The binder, an antibody Fv, covers a patch of loops and short strands on a DUF306 domain-containing protein from Rhodobacterales. The patch combines an acidic turn, flanked by arginines, with an uncharged loop nearby. All structures and outcomes here come from a structural model and remain unverified predictions.

Target sequence: MIRAAALTLLASIPACQADETVARYGAADRLWELQTLNGSALPGPTTLEFQPGGPVSGQAPCNSFSATNTVPYPWFQLSPILATRTACADLDAETAYLDALARMTQSEVREGTLFLRNDDGDEMVFTTSD

Starting design: VH: EVQLVESGGGLIQPGGSLRLSCSASEFTLSDYAMTWVRQAPGKGLEWVSIIFKSGRTNYADSVKGRFSISRDDSRNTLYLQMNSLRAEDTAVYYCARHSRGKRGWRRIAGMDIWGQGTMVTVSS VL: QSALTQPPSASGSPGQSVTISCTGTRSDVGNLNSVSWYQQHPGKAPKLIISENSKRPSGVPARFSGSKSGNRASLTVSGLQTEDEADYYCSSFLGYLNRAVFGTGTKVTVL

The predicted pose of the binder on its target:
Amino acid sequence: MIRAAALTLLASIPACQADETVARYGAADRLWELQTLNGSALPGPTTLEFQPGGPVSGQAPCNSFSATNTVPYPWFQLSPILATRTACADLDAETAYLDALARMTQSEVREGTLFLRNDDGDEMVFTTSD
Amino acid sequence: EVQLVESGGGLIQPGGSLRLSCSASEFTLSDYAMTWVRQAPGKGLEWVSIIFKSGRTNYADSVKGRFSISRDDSRNTLYLQMNSLRAEDTAVYYCARHSRGKRGWRRIAGMDIWGQGTMVTVSS
Amino acid sequence: QSALTQPPSASGSPGQSVTISCTGTRSDVGNLNSVSWYQQHPGKAPKLIISENSKRPSGVPARFSGSKSGNRASLTVSGLQTEDEADYYCSSFLGYLNRAVFGTGTKVTVL
């Protein structure tokens, strides 16, 4: 009886306490607004939010979306993005925004600015007023 | 010496196919974004195609569906497969390397290394 | 994609300054897109002289300078020399489309 209780406690604790994601390094509890994708502004809303433990969500020009990022900072890797299915005039911009997010592999947070990058030289720059 | 050398140009009839090669010396081609640029006789420069470090590609609308950019990392060589050739494809074809920053991210920057070019003539 | 607009020619005497414009739209030259400039002498490959709007690669003389404001980029050659007689092309990388576009080219003549 004592051995079984000890094994259960050890198995449940370590995985829940190790938030090493960008959320713990300054990104959580802020609304990030895209300023540029590869040097260009996009029309419509382009937001990103992080929660501790890996949840990621935001607003694209037509739809809201969600994903997860569980890789440690300064790395970045979204799970497949799930989005609502509303048609709107800015669908091309939404496609560019979501496709770019899916390609990002690195993150950096600096004083109210979030950078997402990859080895192809893509960059997304977000700012927050929070 | 860091250089690029194109080869494989020549005379071809309309509708024909041709493959251009671009050999890189003294740098690893797959560490850079690579581009093909063409110049028709007496005309300006026209961007044709890019391959990124990841292998992702893009093309000018005028060649999309007919041209295919690729690389062979073991031979350190860039290729342009040109199919369904037309008279308006007649040009000198250059391969070029985009510069990159040290470590970390940098935007796609200017083309800092160019080959000498290879002439493609499409004529009946 | 339409080519970026450059004047077809420009000229100056030795020691003078020549400025070449490169005009596009908000989506190709505007927004934070990276503009580069190339010099091409007859029968030769293009040579990069300005990258990232205003940066000179190593070995490019300081008399070459670049700038960008709004939808317009500019190349200035101050202290014009006879070897500066060449064709000049601007190029912009359209980051959100992952493609480049060239300008129409400018022939610079040293009088």
């Amino acid at each position: 009886m004592i051995r079984a209780a000890a094994l259960t406690l050890l198995a449940s604790i370590p995985a829940c306490q190790a938030d090493e994601t960008v959320a713990r390094y300054g990104a959580a509890d802020r609304l990030w607004e895209l300023q540029t994708l590869n040097g260009s502004a996009l029309p419509g809303p382009t937001t990103l939010e992080f929660q501790p433990g890996g949840p990621v969500s935001g607003q694209a020009p037509c739809n809201s979306f969600s994903a997860t990022n569980t890789v440690p900072y300064p790395w970045f890797q979204l799970s497949p993005i799930l989005a609502t299915r509303t048609a709107c005039a800015d669908l091309d911009a939404e496609t560019a925004y979501l496709d770019a997010l899916a390609r990002m592999t690195q993150s950096e947070v600096r004083e109210g600015t979030l950078f997402l990058r990859n080895d192809d030289g893509d960059e997304m720059v977000f700012t927050t007023s929070d | 010496e860091v250089q690029l050398v194109e080869s494989g140009g020549g005379l071809i009839q309309p509708g024909g196919s041709l493959r251009l090669s671009c050999s890189a010396s003294e740098f690893t081609l797959s560490d850079y974004a690579m581009t093909w640029v063409r110049q028709a006789p007496g005309k300006g420069l026209e961007w044709v195609s890019i391959i990124f470090k990841s292998g992702r590609t893009n093309y000018a609308d005028s060649v999309k569906g007919r041209f295919s950019i690729s690389r062979d990392d073991s031979r350190n060589t860039l290729y342009l497969q040109m199919n369904s050739l037309r008279a308006e494809d007649t040009a000198v074809y250059y391969c070029a390397r985009h510069s990159r920053g040290k470590r970390g991210w940098r935007r796609i920057a200017g083309m800092d290394i160019w080959g000498q070019g290879t002439m493609v003539t499409v004529s009946s | 994609q339409s080519a970026l607009t450059q004047p077809p020619s420009a000229s100056g005497s030795p020691g003078q300054s020549v400025t070449i414009s490169c005009t596009g739209t908000r989506s190709d030259v505007g927004n934070l897109n990276s503009v580069s400039w190339y010099q091409q002498h007859p029968g030769k490959a293009p040579k990069l002289i300005i990258s990232e709007n205003s940066k000179r690669p190593s070995g490019v003389p300081a008399r070459f300078s670049g700038s960008k404001s709004g939808n317009r980029a500019s190349l200035t050659v101050s202290g014009l020399q006879t070897e500066d007689e060449a064709d000049y092309y601007c190029s912009s990388f359209l980051g959100y489309l992952n493609r480049a576009v060239f300008g129409t080219g400018t022939k610079v003549t040293v009088l």

Residues are numbered sequentially along each chain, without an antibody numbering scheme. At the start, the heavy chain meets the acidic turn around target D120, while the light chain lies against target N38, G39 and S40.

## Round 1: W105Y+Y96K

We begin with heavy-chain W105Y and light-chain Y96K. W105, in CDR-H3, rests against target R117, G121 and E123, while Y96, in CDR-L3, grazes target L37, N38 and S40.

For this pair, predicted binding is far lower, so the starting sequence remains the working design. The model cannot place the variant reliably. A smaller ring or a new charge beside a leucine could be responsible, but we cannot separate the two.

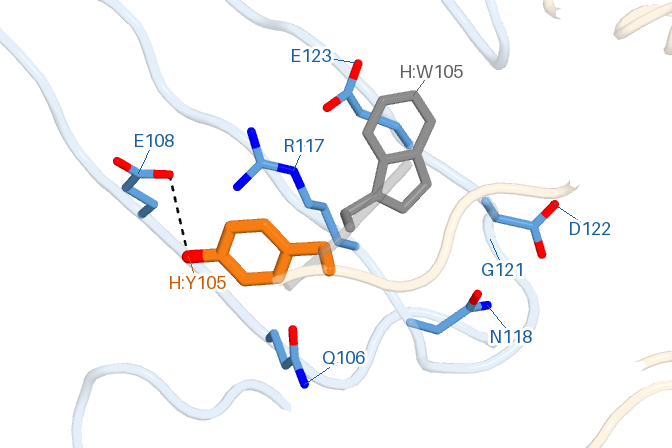
Heavy-chain W105Y near target R117, G121 and E123, with the old side chain gray, the new one orange and target residues blue. Each close-up shows one of several predicted models, with close polar atoms joined by dashes; the text counts only contacts that most of the models share.

## Round 2: A109T+G95Q

Heavy-chain A109T changes a CDR-H3 residue with no lasting target contact. Light-chain G95Q changes a CDR-L3 glycine whose backbone hydrogen-bonds to target N38.

Relative to the working design, the pair is predicted to strengthen the association, and both mutations are kept. Q95 lies against target N38, G121 and D122, hydrogen-bonding to D122 and the backbone of D120. The pose shifts: heavy-chain K53 gains a salt bridge to target D119, and heavy-chain I108 meets target D120. Glutamine's neutral amide plausibly suits this acidic turn, although T109, still without steady contact, may contribute indirectly.

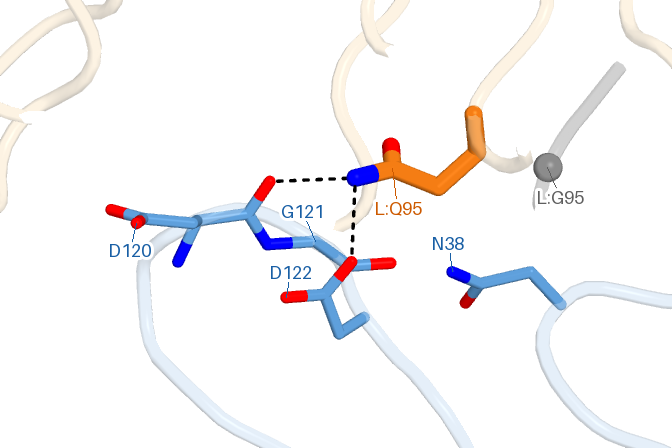
Light-chain G95Q with target N38, D120, G121 and D122.

## Round 3: L32F

Light-chain L32F enlarges a CDR-L1 residue that has no consistent target contact in the current pose.

The variant is expected to associate about as readily as the working design, and we keep leucine. F32 reaches target G39, but light-chain Q95 stops packing against target D122. A close approach between two positive charges, heavy-chain R103 and target R110, also disappears. These changes may roughly cancel.

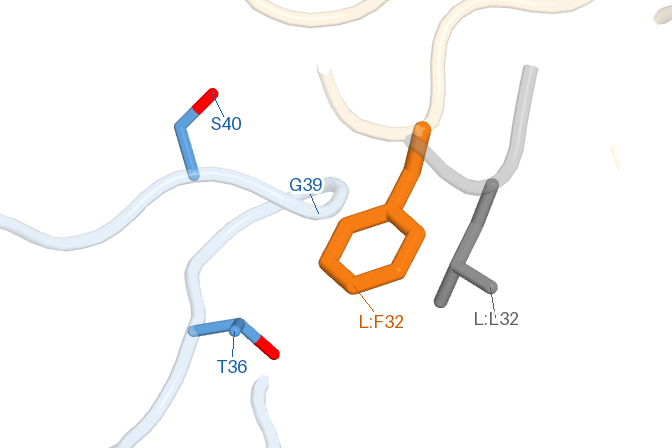
Light-chain L32F beside target T36, G39 and S40.

## Round 4: Y96M

Light-chain Y96M replaces a tyrosine that only brushes target N38 and S40.

For Y96M, predicted binding is higher, and it joins the working design. M96 settles against target L37. Nearby, light-chain N31 hydrogen-bonds to target S40 and light-chain L32 meets target G39. A flexible, nonpolar side chain probably fits against the leucine better than a rigid ring, letting the neighboring loop close in.

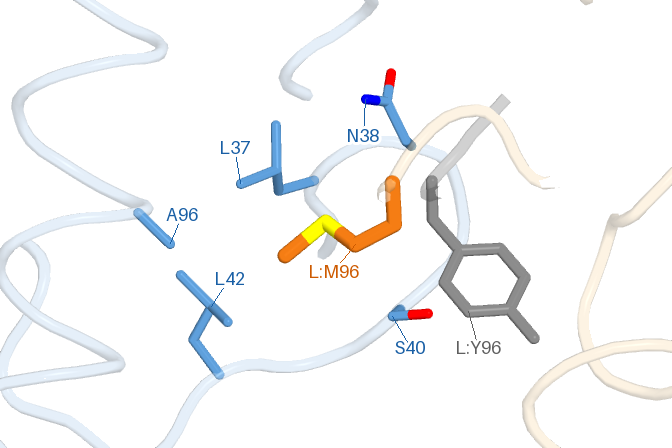
Light-chain Y96M with target L37, N38, S40 and L42.

## Round 5: W105F

Heavy-chain W105F shrinks the aromatic ring that currently leans on target E123.

Relative to the working design, W105F leaves the modelled association essentially unchanged, and tryptophan stays. F105 makes only glancing contact with target R117 and N118. The tryptophan's contact with E123 seems to contribute little in this background.

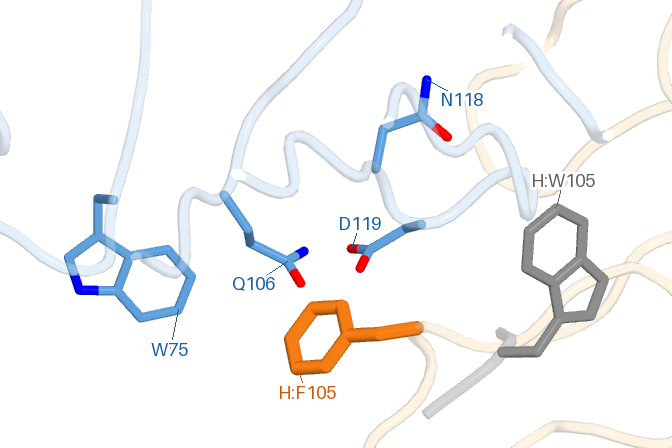
Heavy-chain W105F near target Q106, N118 and D119, with the old binder laid onto the new pose.

## Round 6: R106Q+M96W

Heavy-chain R106Q alters a CDR-H3 arginine that skims target G121. Light-chain M96W replaces the methionine resting on target L37.

This variant is predicted to associate far less readily, and neither mutation is kept. Q106 still skims G121, W96 touches target L37, L42 and A96, and heavy-chain W105 gains a hydrogen bond to the backbone of target D122. These added contacts do not explain the loss. Tryptophan may be too bulky at light-chain 96, but that mutation is not tested alone.

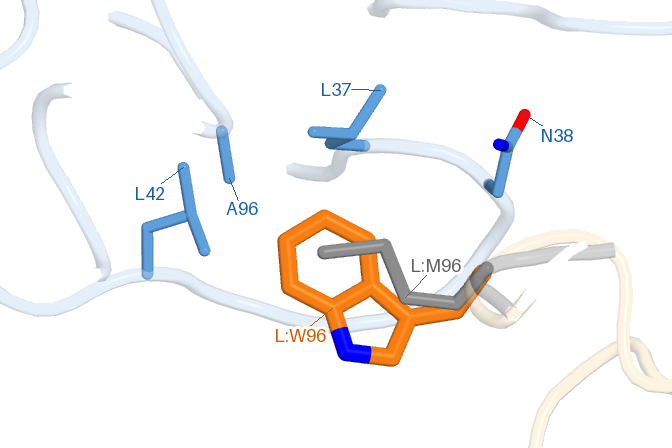
Light-chain M96W among target L37, N38, L42 and A96.

## Round 7: R56I

Heavy-chain R56I changes a CDR-H2 arginine that forms salt bridges with target D120 and D122. It also lies against target R103, despite their like charges.

For R56I, predicted binding is much lower, so arginine stays. No dependable pose emerges. Isoleucine cannot pair with either aspartate, and those salt bridges likely outweigh any repulsion from R103.

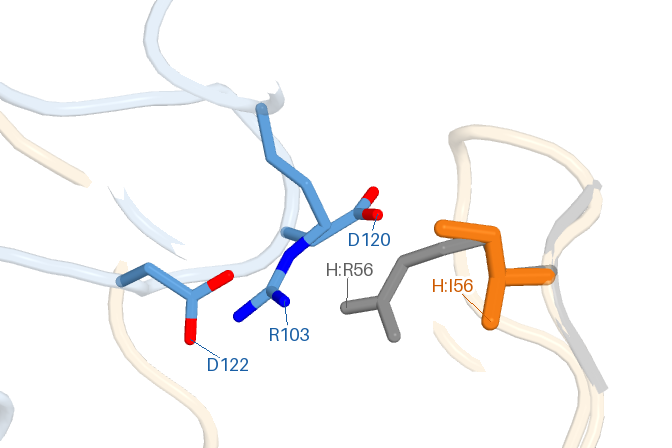
Heavy-chain R56I with target R103, D120 and D122, the variant laid onto the earlier design's pose.

## Round 8: S54I

Heavy-chain S54I replaces a CDR-H2 serine that hydrogen-bonds to target D120 through both its backbone and its side chain.

Relative to the working design, S54I is predicted to weaken the association greatly, and it is dropped. Again the binder's placement is uncertain. Isoleucine lacks the hydroxyl, and its branched side chain may also keep the aspartate away from the backbone.

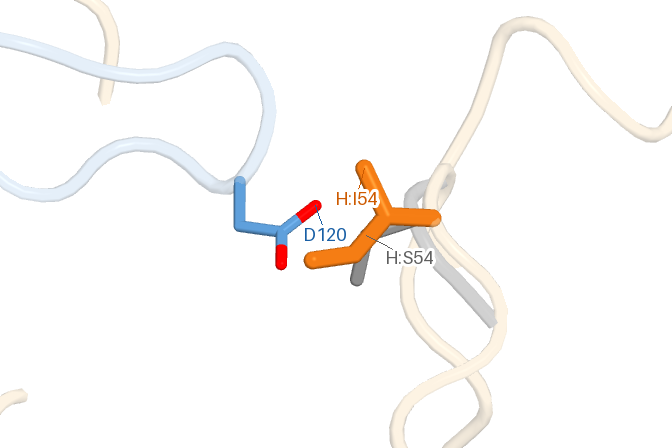
Heavy-chain S54I beside target D120, the variant laid onto the earlier design's pose.

## Round 9: F52Y

Heavy-chain F52Y adds a hydroxyl to the CDR-H2 ring that sits against target D120.

The variant is expected to associate about as readily as the working design, which keeps phenylalanine. Y52 makes the same contact, suggesting that the shared ring does the work and the hydroxyl adds little.

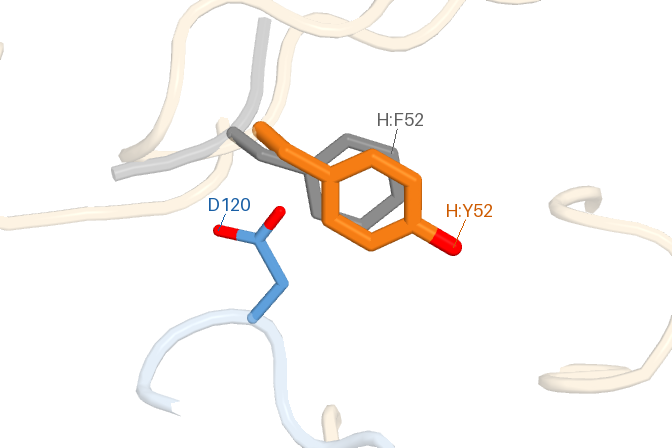
Heavy-chain F52Y next to target D120.

## Round 10: G104R

Heavy-chain G104R puts a long, charged side chain at a CDR-H3 position with no stable target contact.

For G104R, computed binding is steady, and glycine remains. R104 merely grazes target W75 and Q106 and forms no salt bridge, which probably explains why its charge brings no gain.

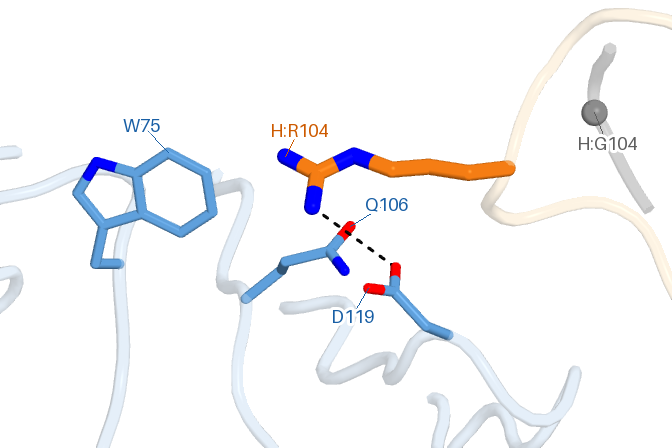
Heavy-chain G104R near target W75, Q106 and D119, with the old binder laid onto the new pose.

## Round 11: R106S

Heavy-chain R106S shortens the arginine that lightly touches target G121.

Relative to the working design, R106S strengthens the predicted association and is carried forward. S106 touches G121 just as lightly, but its neighbors gain: heavy-chain W105 hydrogen-bonds to the backbone of target N118, and heavy-chain R107 forms a salt bridge with target E123. A small residue may let the loop seat better. Glutamine's effect here remains unknown, since round 6 pairs it with another mutation.

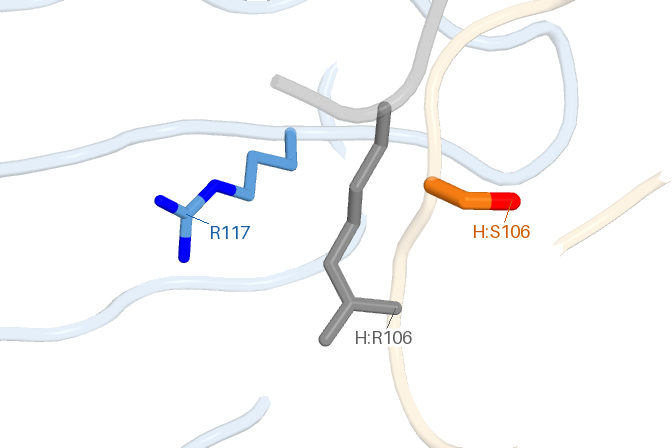
Heavy-chain R106S near target R117.

## Round 12: W105F+Q95G

Heavy-chain W105F returns, now with light-chain Q95G. W105 covers target R117, G121 and E123 and bonds to the N118 backbone. Q95 lies against target N38, G121 and D122, with hydrogen bonds to D120 and D122.

The variant is predicted to associate far less readily, and both mutations are discarded. F105 retains only R117 and E123, while G95 just brushes N38. Light-chain M96 slips from target L37 to L42, light-chain L32 leaves target G39, and heavy-chain I108 leaves target D120. Round 5 makes the lost glutamine the likelier cause, though W105 has gained contacts since then and may now matter more.

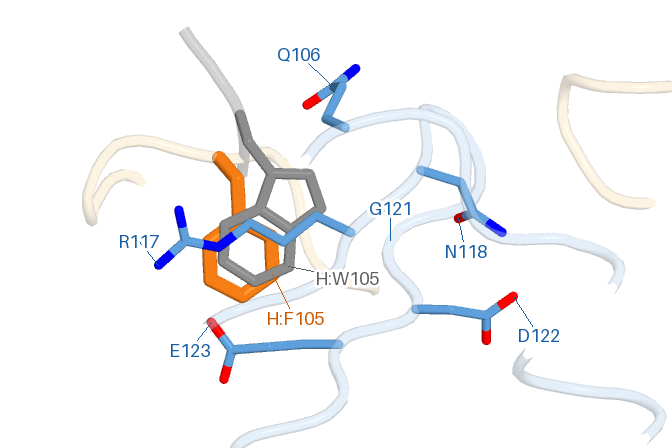
Heavy-chain W105F with target R117, N118, G121 and E123.

## Round 13: F52K+Q95E

Heavy-chain F52K replaces the ring against target D120. Light-chain Q95E turns the amide that bonds to target D120 and D122 into a carboxylate.

For this pair, predicted binding is far lower, and the working design stands. In a different pose, K52 touches D120 without forming a salt bridge. E95 pairs with target R103 but sits near the negative charges of target D99 and D122. Repulsion, lost hydrogen bonds and the missing ring could all contribute.

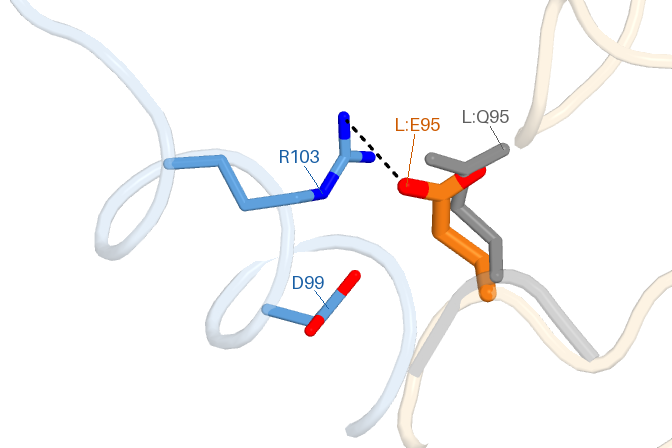
Light-chain Q95E with target D99 and R103, the old binder laid onto the new pose.

## Round 14: F52I+L32V

Heavy-chain F52I and light-chain L32V shrink two nonpolar residues, which rest on target D120 and G39 respectively.

Relative to the working design, the pair is predicted to weaken the association sharply, and neither is kept. The model finds no convincing pose. Both variants lacking a ring at heavy-chain 52 fare poorly, which hints that it matters, but each carries a second mutation.

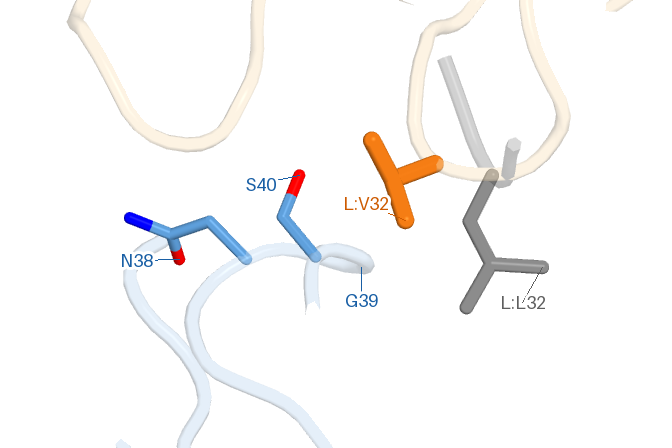
Light-chain L32V near target N38, G39 and S40, the variant laid onto the earlier design's pose.

## What this target wants

The best design is the one from round 11, carrying heavy-chain R106S+A109T and light-chain G95Q+Y96M. Its modelled interface is confident, and its predicted binding is far better than at the start.

Final design: VH: EVQLVESGGGLIQPGGSLRLSCSASEFTLSDYAMTWVRQAPGKGLEWVSIIFKSGRTNYADSVKGRFSISRDDSRNTLYLQMNSLRAEDTAVYYCARHSRGKRGWSRITGMDIWGQGTMVTVSS VL: QSALTQPPSASGSPGQSVTISCTGTRSDVGNLNSVSWYQQHPGKAPKLIISENSKRPSGVPARFSGSKSGNRASLTVSGLQTEDEADYYCSSFLQMLNRAVFGTGTKVTVL

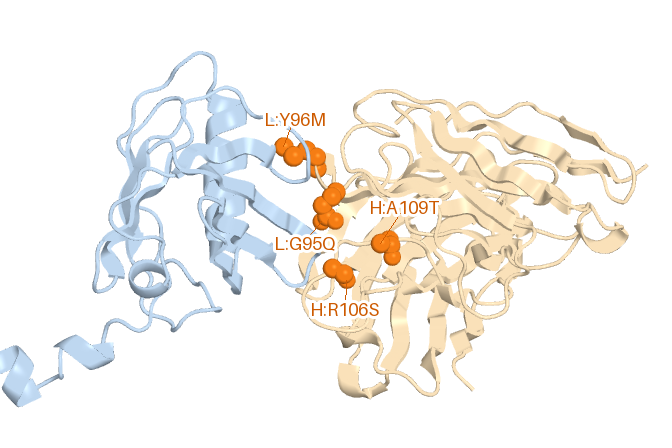
The final complex, with the target pale blue, the binder pale orange and side chains that differ from the start as orange spheres.

The predictions favor surrounding the target's acidic turn with complementary side chains. On the heavy chain, that means serine at 54 to hydrogen-bond with target D120, arginine at 56 to bridge D120 and D122, and probably an aromatic ring at 52. Heavy-chain K53 and R107 add salt bridges to target D119 and E123, and serine at heavy-chain 106 appears to help R107 and W105 settle against the target.

On the light chain, they favor a neutral amide at 95 reaching the same turn, and flexible, nonpolar methionine at 96 against target L37.

They argue most clearly against isoleucine at heavy-chain 54 or 56. Paired mutations also caution against glycine or glutamate at light-chain 95, lysine or tryptophan at light-chain 96, and losing the ring at heavy-chain 52. Added bulk at light-chain 32 or heavy-chain 104 brings no predicted benefit.